Biochemist: What are we starting from?

Structural biologist: A 67-residue minibinder against the abasic site processing protein of Dubosiella newyorkensis. Every structure and outcome here is computed, and none has been checked by experiment.

Biochemist: The target sequence is: MCGQFYISNDILKATRNYAPISHFEQEQLHFGTIYPSAKTLVLCRQEDHIAAKIMRFGIEYKGFKKALINARSETVLSKWMFRSDFIHSRVAIPVCSFYEWTADKEKIIFTRSHHSVFFIAGFCQDDQFIILTREANESMSPYHSRMPLLLKDDQVLPYLTDLEMAKTYLKEGSFPLEAKSADPQIKLF

The starting binder is: LDVELDPNDSPETIMAKLKEAMDRKEAEGGHDDPAVMRDFEILMAMYVAVAEKYGRDPADDFNLQDV

Computed backbone of the complex, before any changes:
Amino acid sequence: MCGQFYISNDILKATRNYAPISHFEQEQLHFGTIYPSAKTLVLCRQEDHIAAKIMRFGIEYKGFKKALINARSETVLSKWMFRSDFIHSRVAIPVCSFYEWTADKEKIIFTRSHHSVFFIAGFCQDDQFIILTREANESMSPYHSRMPLLLKDDQVLPYLTDLEMAKTYLKEGSFPLEAKSADPQIKLF
Amino acid sequence: LDVELDPNDSPETIMAKLKEAMDRKEAEGGHDDPAVMRDFEILMAMYVAVAEKYGRDPADDFNLQDV
């Protein structure tokens, strides 16, 4: 499952294209690999403007023992747990790369060529966020059947502010990825 | 709520009846109706309470996320 991504100082510039980042928010940000329950910087809509906020990865739904870390874009509008938050509380998460494991448990790093930062689509409840996933595109399908829902730079603002555009991106949001083994050990089988 | 629970129902039977009731509400497409949403929340809360005691993960039972 898509549950780990990497952030560096590069996300600050990409985020500032959309919203200022307060000193308070910057001080809470810790660069490196973001695991479930860790905090990171996200873009969201606040009333009439875009804001950059620190949010925790994983939404704690009432009664569930574990936080949920992803939701399928293919069914997000039909799942009662997710529908309202997607409609009203979308987020865009700047990342440098993300990780996924093959069936043979090889860890793969995924990046966007010629881009130091790209955005994953998601939604939030309070200060907790979840990422959206989709069927893997051709560049990712050799490694894993699922991928994060990805936003091109010109899709970030419409995704955050326009529900009908966001619905379009549920079906169309991706771009080619570059894959690199994080552990290049030779597989015996 | 459109579900009939018997005092003698096993935990497995209770969860199956609650899930069937929730699946019917999803299939009916009443996502924008506050009363239907309220019924769904009640049913899910009941399901989660039983599932926790029985050691099941409701997220798996309802196919809520990728594994």

How does it sit?

Structural biologist: Its first two helices and their connecting loop surround target Trp80, while helix 3 rests on target Phe64. Its tail runs along target Asn70 and Arg72.

Biochemist: The first candidate is F40H. What does binder Phe40 touch?

Structural biologist: From helix 2, it packs against target Trp80. The mutation is predicted to diminish binding, and no reliable pose emerges. The smaller, more polar histidine may cover the indole less well.

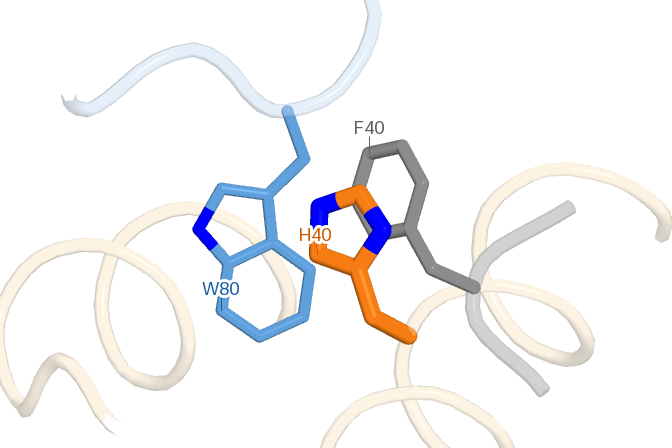
F40H beside target Trp80, with the old side chain gray, the new one orange and the target's residues blue. Throughout, dashed lines are the polar contacts of just the one model drawn; the discussion ignores those that don't recur across predictions.

Biochemist: And N63G, in the tail?

Structural biologist: Binder Asn63 hydrogen-bonds to target Arg72 through both backbone and side chain. Glycine is expected to hurt. Its pose is uncertain, so the cause is too.

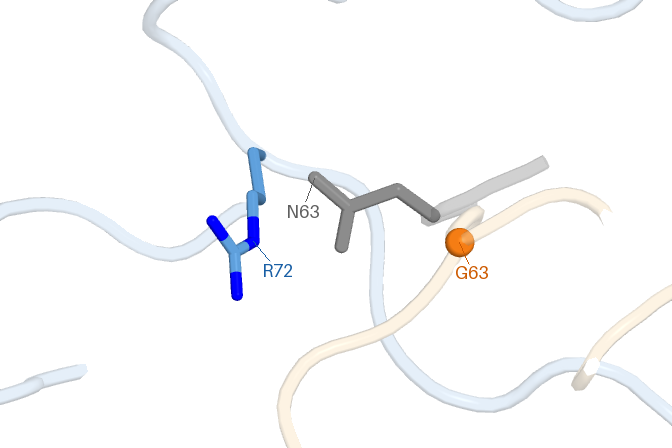
N63G with target Arg72.

Biochemist: What about V50I?

Structural biologist: Binder Val50, in helix 2, has no steady target contact. This is a predicted gain and becomes the current lead. Isoleucine also stays clear, but binder His31 and Gly55 gain hydrogen bonds to target Trp80 and Lys65, respectively. Perhaps it improves the binder's internal packing.

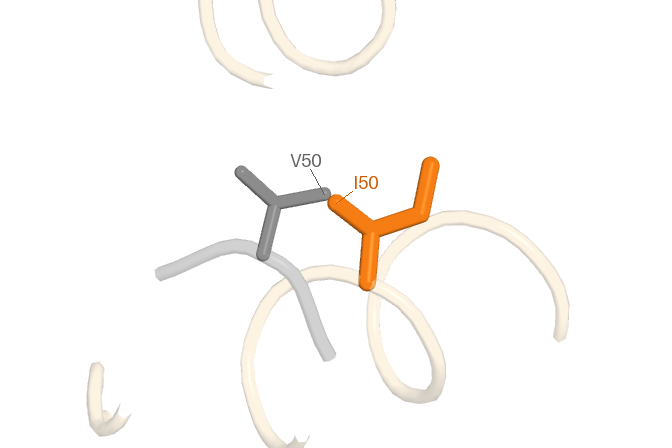
V50I, with no target residue close enough to draw.

Biochemist: Next is G30D/V36A/N63G.

Structural biologist: Binder Gly30, in the loop, makes no lasting contact, Val36 in helix 2 packs on target Trp80, and Asn63 bonds to target Arg72. The set is predicted to boost binding and carries forward. Asp30 grazes Trp80, Ala36 still packs there, and Gly63 keeps the backbone bond. No single mutation can take credit, but the asparagine side chain seems dispensable in this setting.

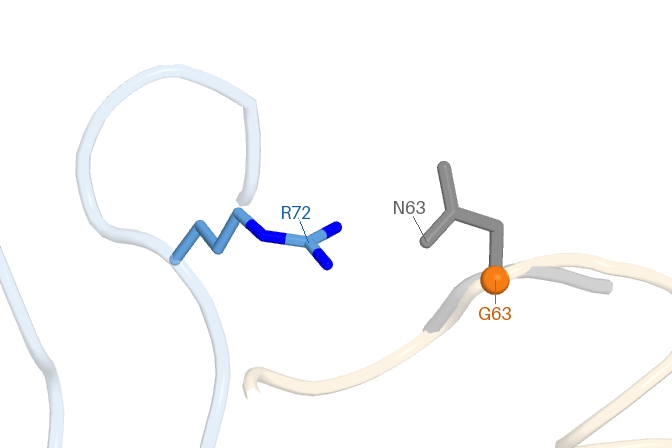
N63G, one of this candidate's mutations, with target Arg72.

Biochemist: What does D57E do?

Structural biologist: Binder Asp57, in the loop before helix 3, only brushes target Phe64, Lys65 and Lys66. Lengthening it is expected to hurt. Glutamate holds no steady contact, so keeping the charge is apparently not enough.

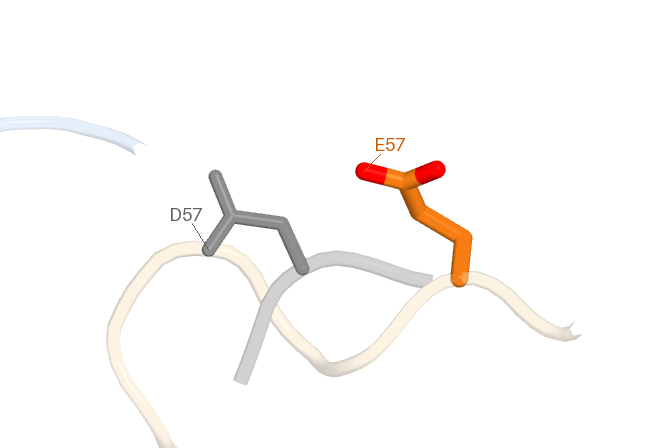
D57E, with the old binder laid onto the new pose and no target residue close enough to draw.

Biochemist: How about F62D?

Structural biologist: Binder Phe62, in helix 3, hardly reaches target Lys79. The result is a predicted loss. Asp62 gains a backbone hydrogen bond to target Arg72, but binder Leu64 leaves target Leu68. A hydrophobic residue here may help position the tail.

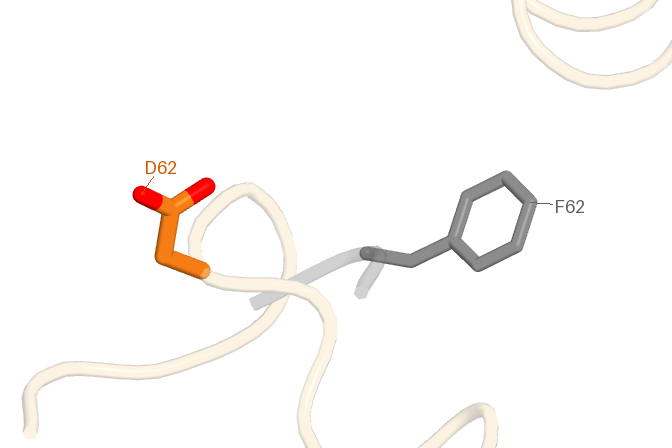
F62D, with the old binder laid onto the new pose and no target residue close enough to draw.

Biochemist: And F40D?

Structural biologist: Binder Phe40 still lies against target Trp80. Aspartate is predicted to diminish binding sharply, with no trustworthy pose. Burying a charge against an indole is probably costly.

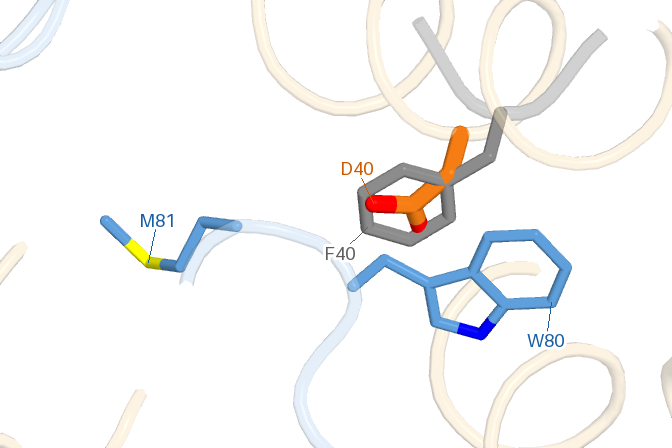
F40D with target Trp80 and Met81.

Biochemist: What happens with D66Y?

Structural biologist: Binder Asp66, in the tail, forms salt bridges with target Arg72 and Arg146, and hydrogen-bonds to Thr133 and, through its backbone, Asn70. Tyrosine brings a large predicted loss and no dependable pose. A bulky, neutral ring presumably cannot replace a carboxylate between arginines.

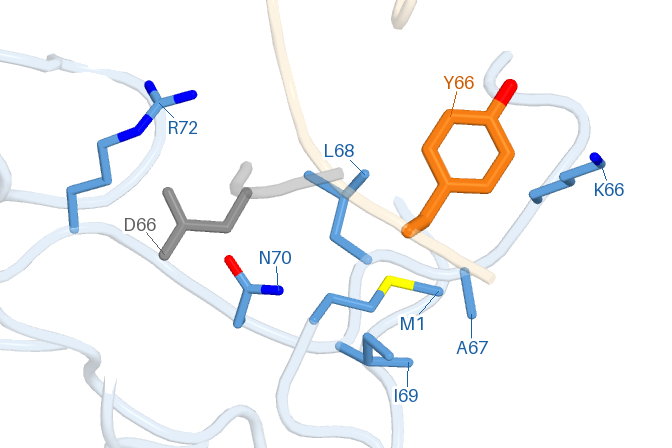
D66Y laid onto the earlier design's pose, with target residues including Asn70 and Arg72.

Biochemist: Then comes H31P/E52A.

Structural biologist: Binder His31 packs on target Ser78, Trp80 and Arg83 and hydrogen-bonds to Trp80. Glu52, in helix 2, now has no steady contact. The pair is expected to help greatly and becomes the current lead. Pro31 packs on Trp80 and Arg83, Ala52 stays clear, and binder Leu64 trades target Leu68 for Met81. Proline may stiffen the loop and alanine favor the helix, but their shares are unknown.

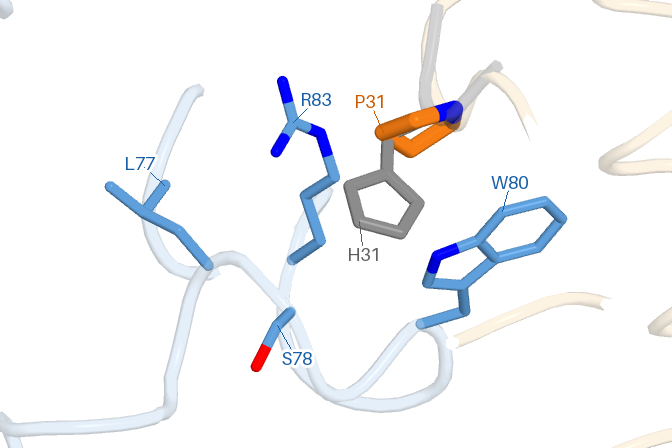
H31P with target Ser78, Trp80 and Arg83.

Biochemist: What about P31I/D32E/F40N?

Structural biologist: Binder Pro31 touches target Trp80 and Arg83, its loop neighbor Asp32 forms a salt bridge with Arg83, and Phe40 meets Trp80. Together, the mutations are predicted to diminish binding. The replacements keep those partners, but binder Lys25 and Ala36 lose Trp80 as Glu41 and Met44 reach it. The fit seems to shift, though I cannot single out a cause.

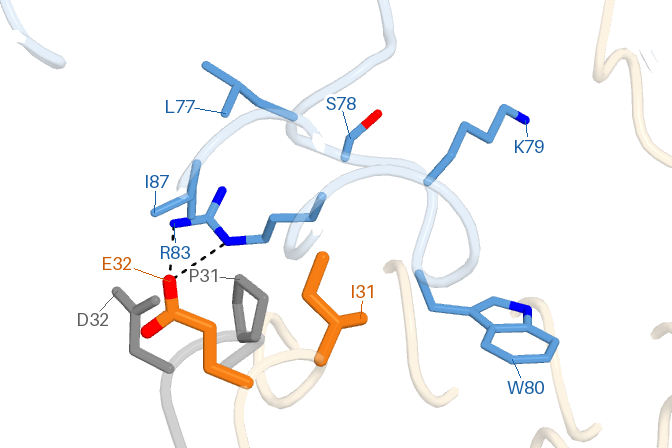
P31I and D32E with target residues including Ser78, Trp80 and Arg83.

Biochemist: And F62L?

Structural biologist: By now binder Phe62 has no steady target contact. Leucine is expected to help, and it joins the current lead. It also stays clear, while binder Glu26 gains a salt bridge with target Lys79 and Val48 reaches target Phe64. Unlike aspartate, leucine stays hydrophobic, and its smaller size may let the helices settle.

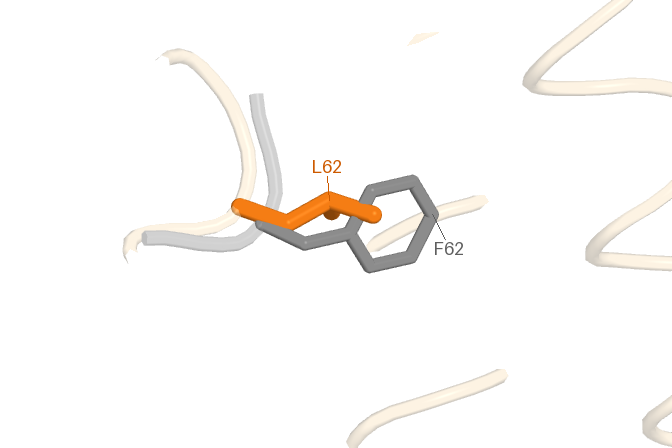
F62L, with no target residue close enough to draw.

Biochemist: How does A59F fare?

Structural biologist: Binder Ala59, in helix 3, packs on target Phe64. The prediction is a loss, even though phenylalanine also reaches target Lys66 and Leu68. The contacts do not explain it, though crowding is possible.

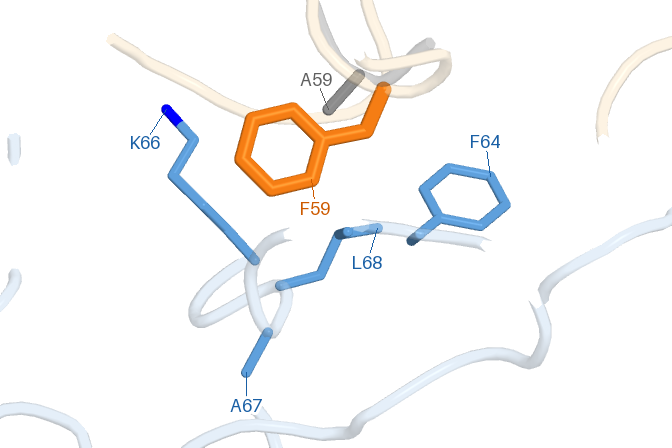
A59F with target Phe64, Lys66 and Leu68.

Biochemist: What of K25L?

Structural biologist: Binder Lys25, in helix 1, lies against target Trp80. Predicted binding is about the same, so the current lead stays. Leucine packs there too, suggesting that lysine contributes its hydrocarbon stem more than its charge.

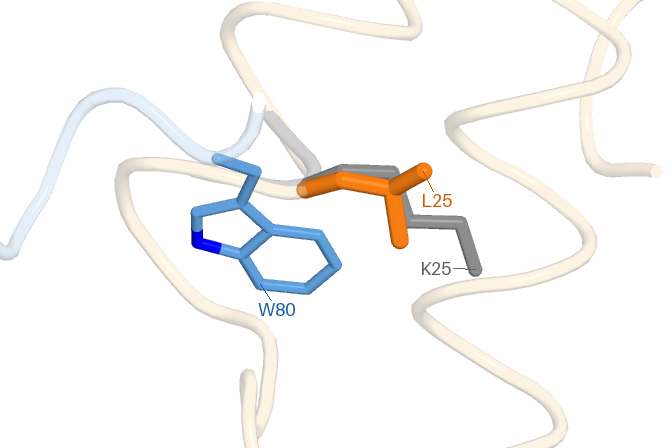
K25L with target Trp80.

Biochemist: What does F40H do on the current lead?

Structural biologist: Binder Phe40 again starts against target Trp80. This time predicted binding hardly changes, and phenylalanine stays. Histidine keeps the packing. The intervening mutations may support the site well enough to tolerate a more polar ring.

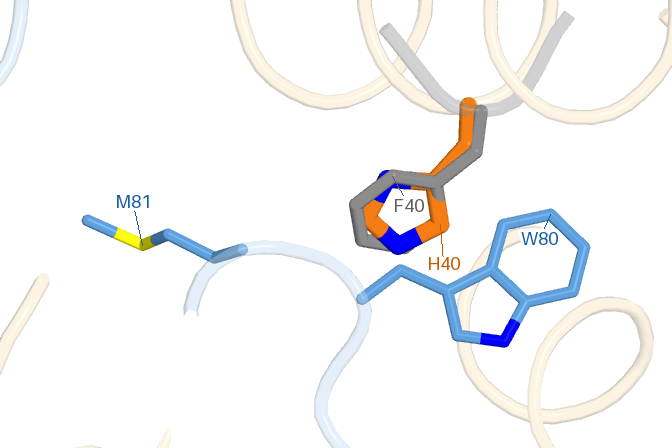
F40H with target Trp80 and Met81.

Biochemist: And F40Q/L64M?

Structural biologist: Binder Phe40 covers target Trp80, while Leu64 in the tail packs on target Phe64 and Met81. The pair is expected to hurt. Gln40 packs on Trp80 and hydrogen-bonds to the backbone of Ser78 and Trp80, and Met64 adds target Phe82. However, binder Lys25 and Glu26 lose Trp80, which may outweigh those additions. Either mutation could be responsible.

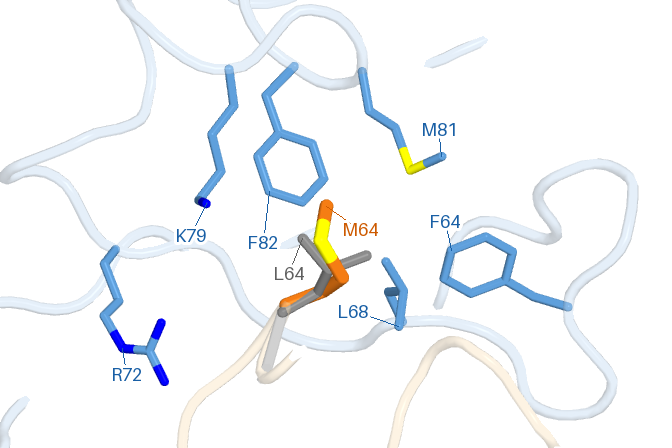
L64M with target residues including Phe64, Met81 and Phe82.

Biochemist: What about E26R/D57N/Q65F?

Structural biologist: Binder Glu26, in helix 1, pairs with target Lys79 and bonds to the Trp80 backbone. Asp57 touches target Lys65. Gln65, in the tail, packs on target Leu68 and Asn70 and hydrogen-bonds to Ile69, Asn70 and Arg72. The predicted loss is large, with no credible pose. Arginine could repel Lys79, and phenylalanine cannot make glutamine's side-chain bonds, but the effects are inseparable.

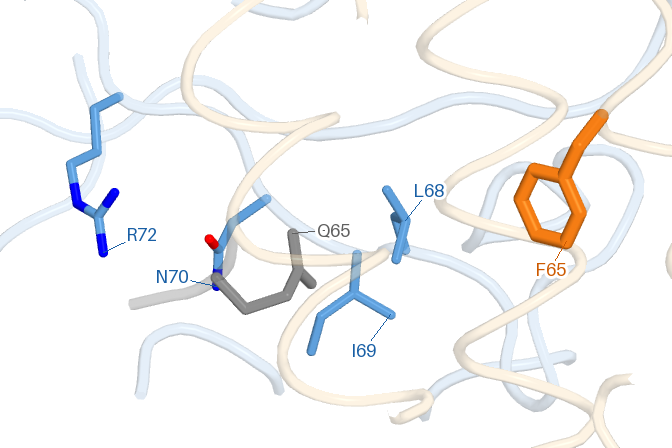
Q65F laid onto the earlier design's pose, with target Leu68, Ile69, Asn70 and Arg72.

Biochemist: Which design is best overall?

Structural biologist: The one carrying G30D/H31P/V36A/V50I/E52A/F62L/N63G, with a confidently modelled interface and a large predicted gain over the start.

Its sequence is: LDVELDPNDSPETIMAKLKEAMDRKEAEGDPDDPAAMRDFEILMAMYVAIAAKYGRDPADDLGLQDV

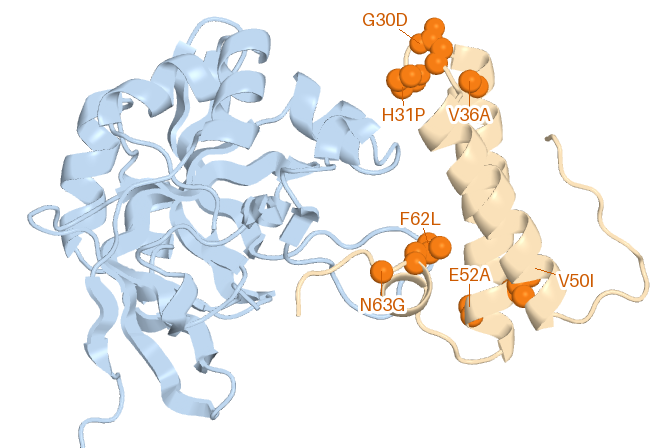
The whole final complex, with the target pale blue, the binder pale orange and side chains that differ from the start as orange spheres.

Biochemist: So what does this target want from a binder?

Structural biologist: The predictions favor enclosing target Trp80 with binder Pro31, Ala36, Met37, Phe40 and the stems of Lys25 and Glu26. Position 40 does best with a ring, phenylalanine most consistently. Acids at binder 26 and 32 meet target Lys79 and Arg83. Target Phe64 takes compact nonpolar residues at binder 48, 58, 59 and 64. In the tail, Gln65 bonds to the target backbone and Asp66 pairs with target Arg72 and Arg146. Just off the interface, the predictions prefer isoleucine at binder 50 and leucine at 62.

They disfavor aspartate at binder 40 or 62, a longer acid at 57, and bulky rings at 59 or 66.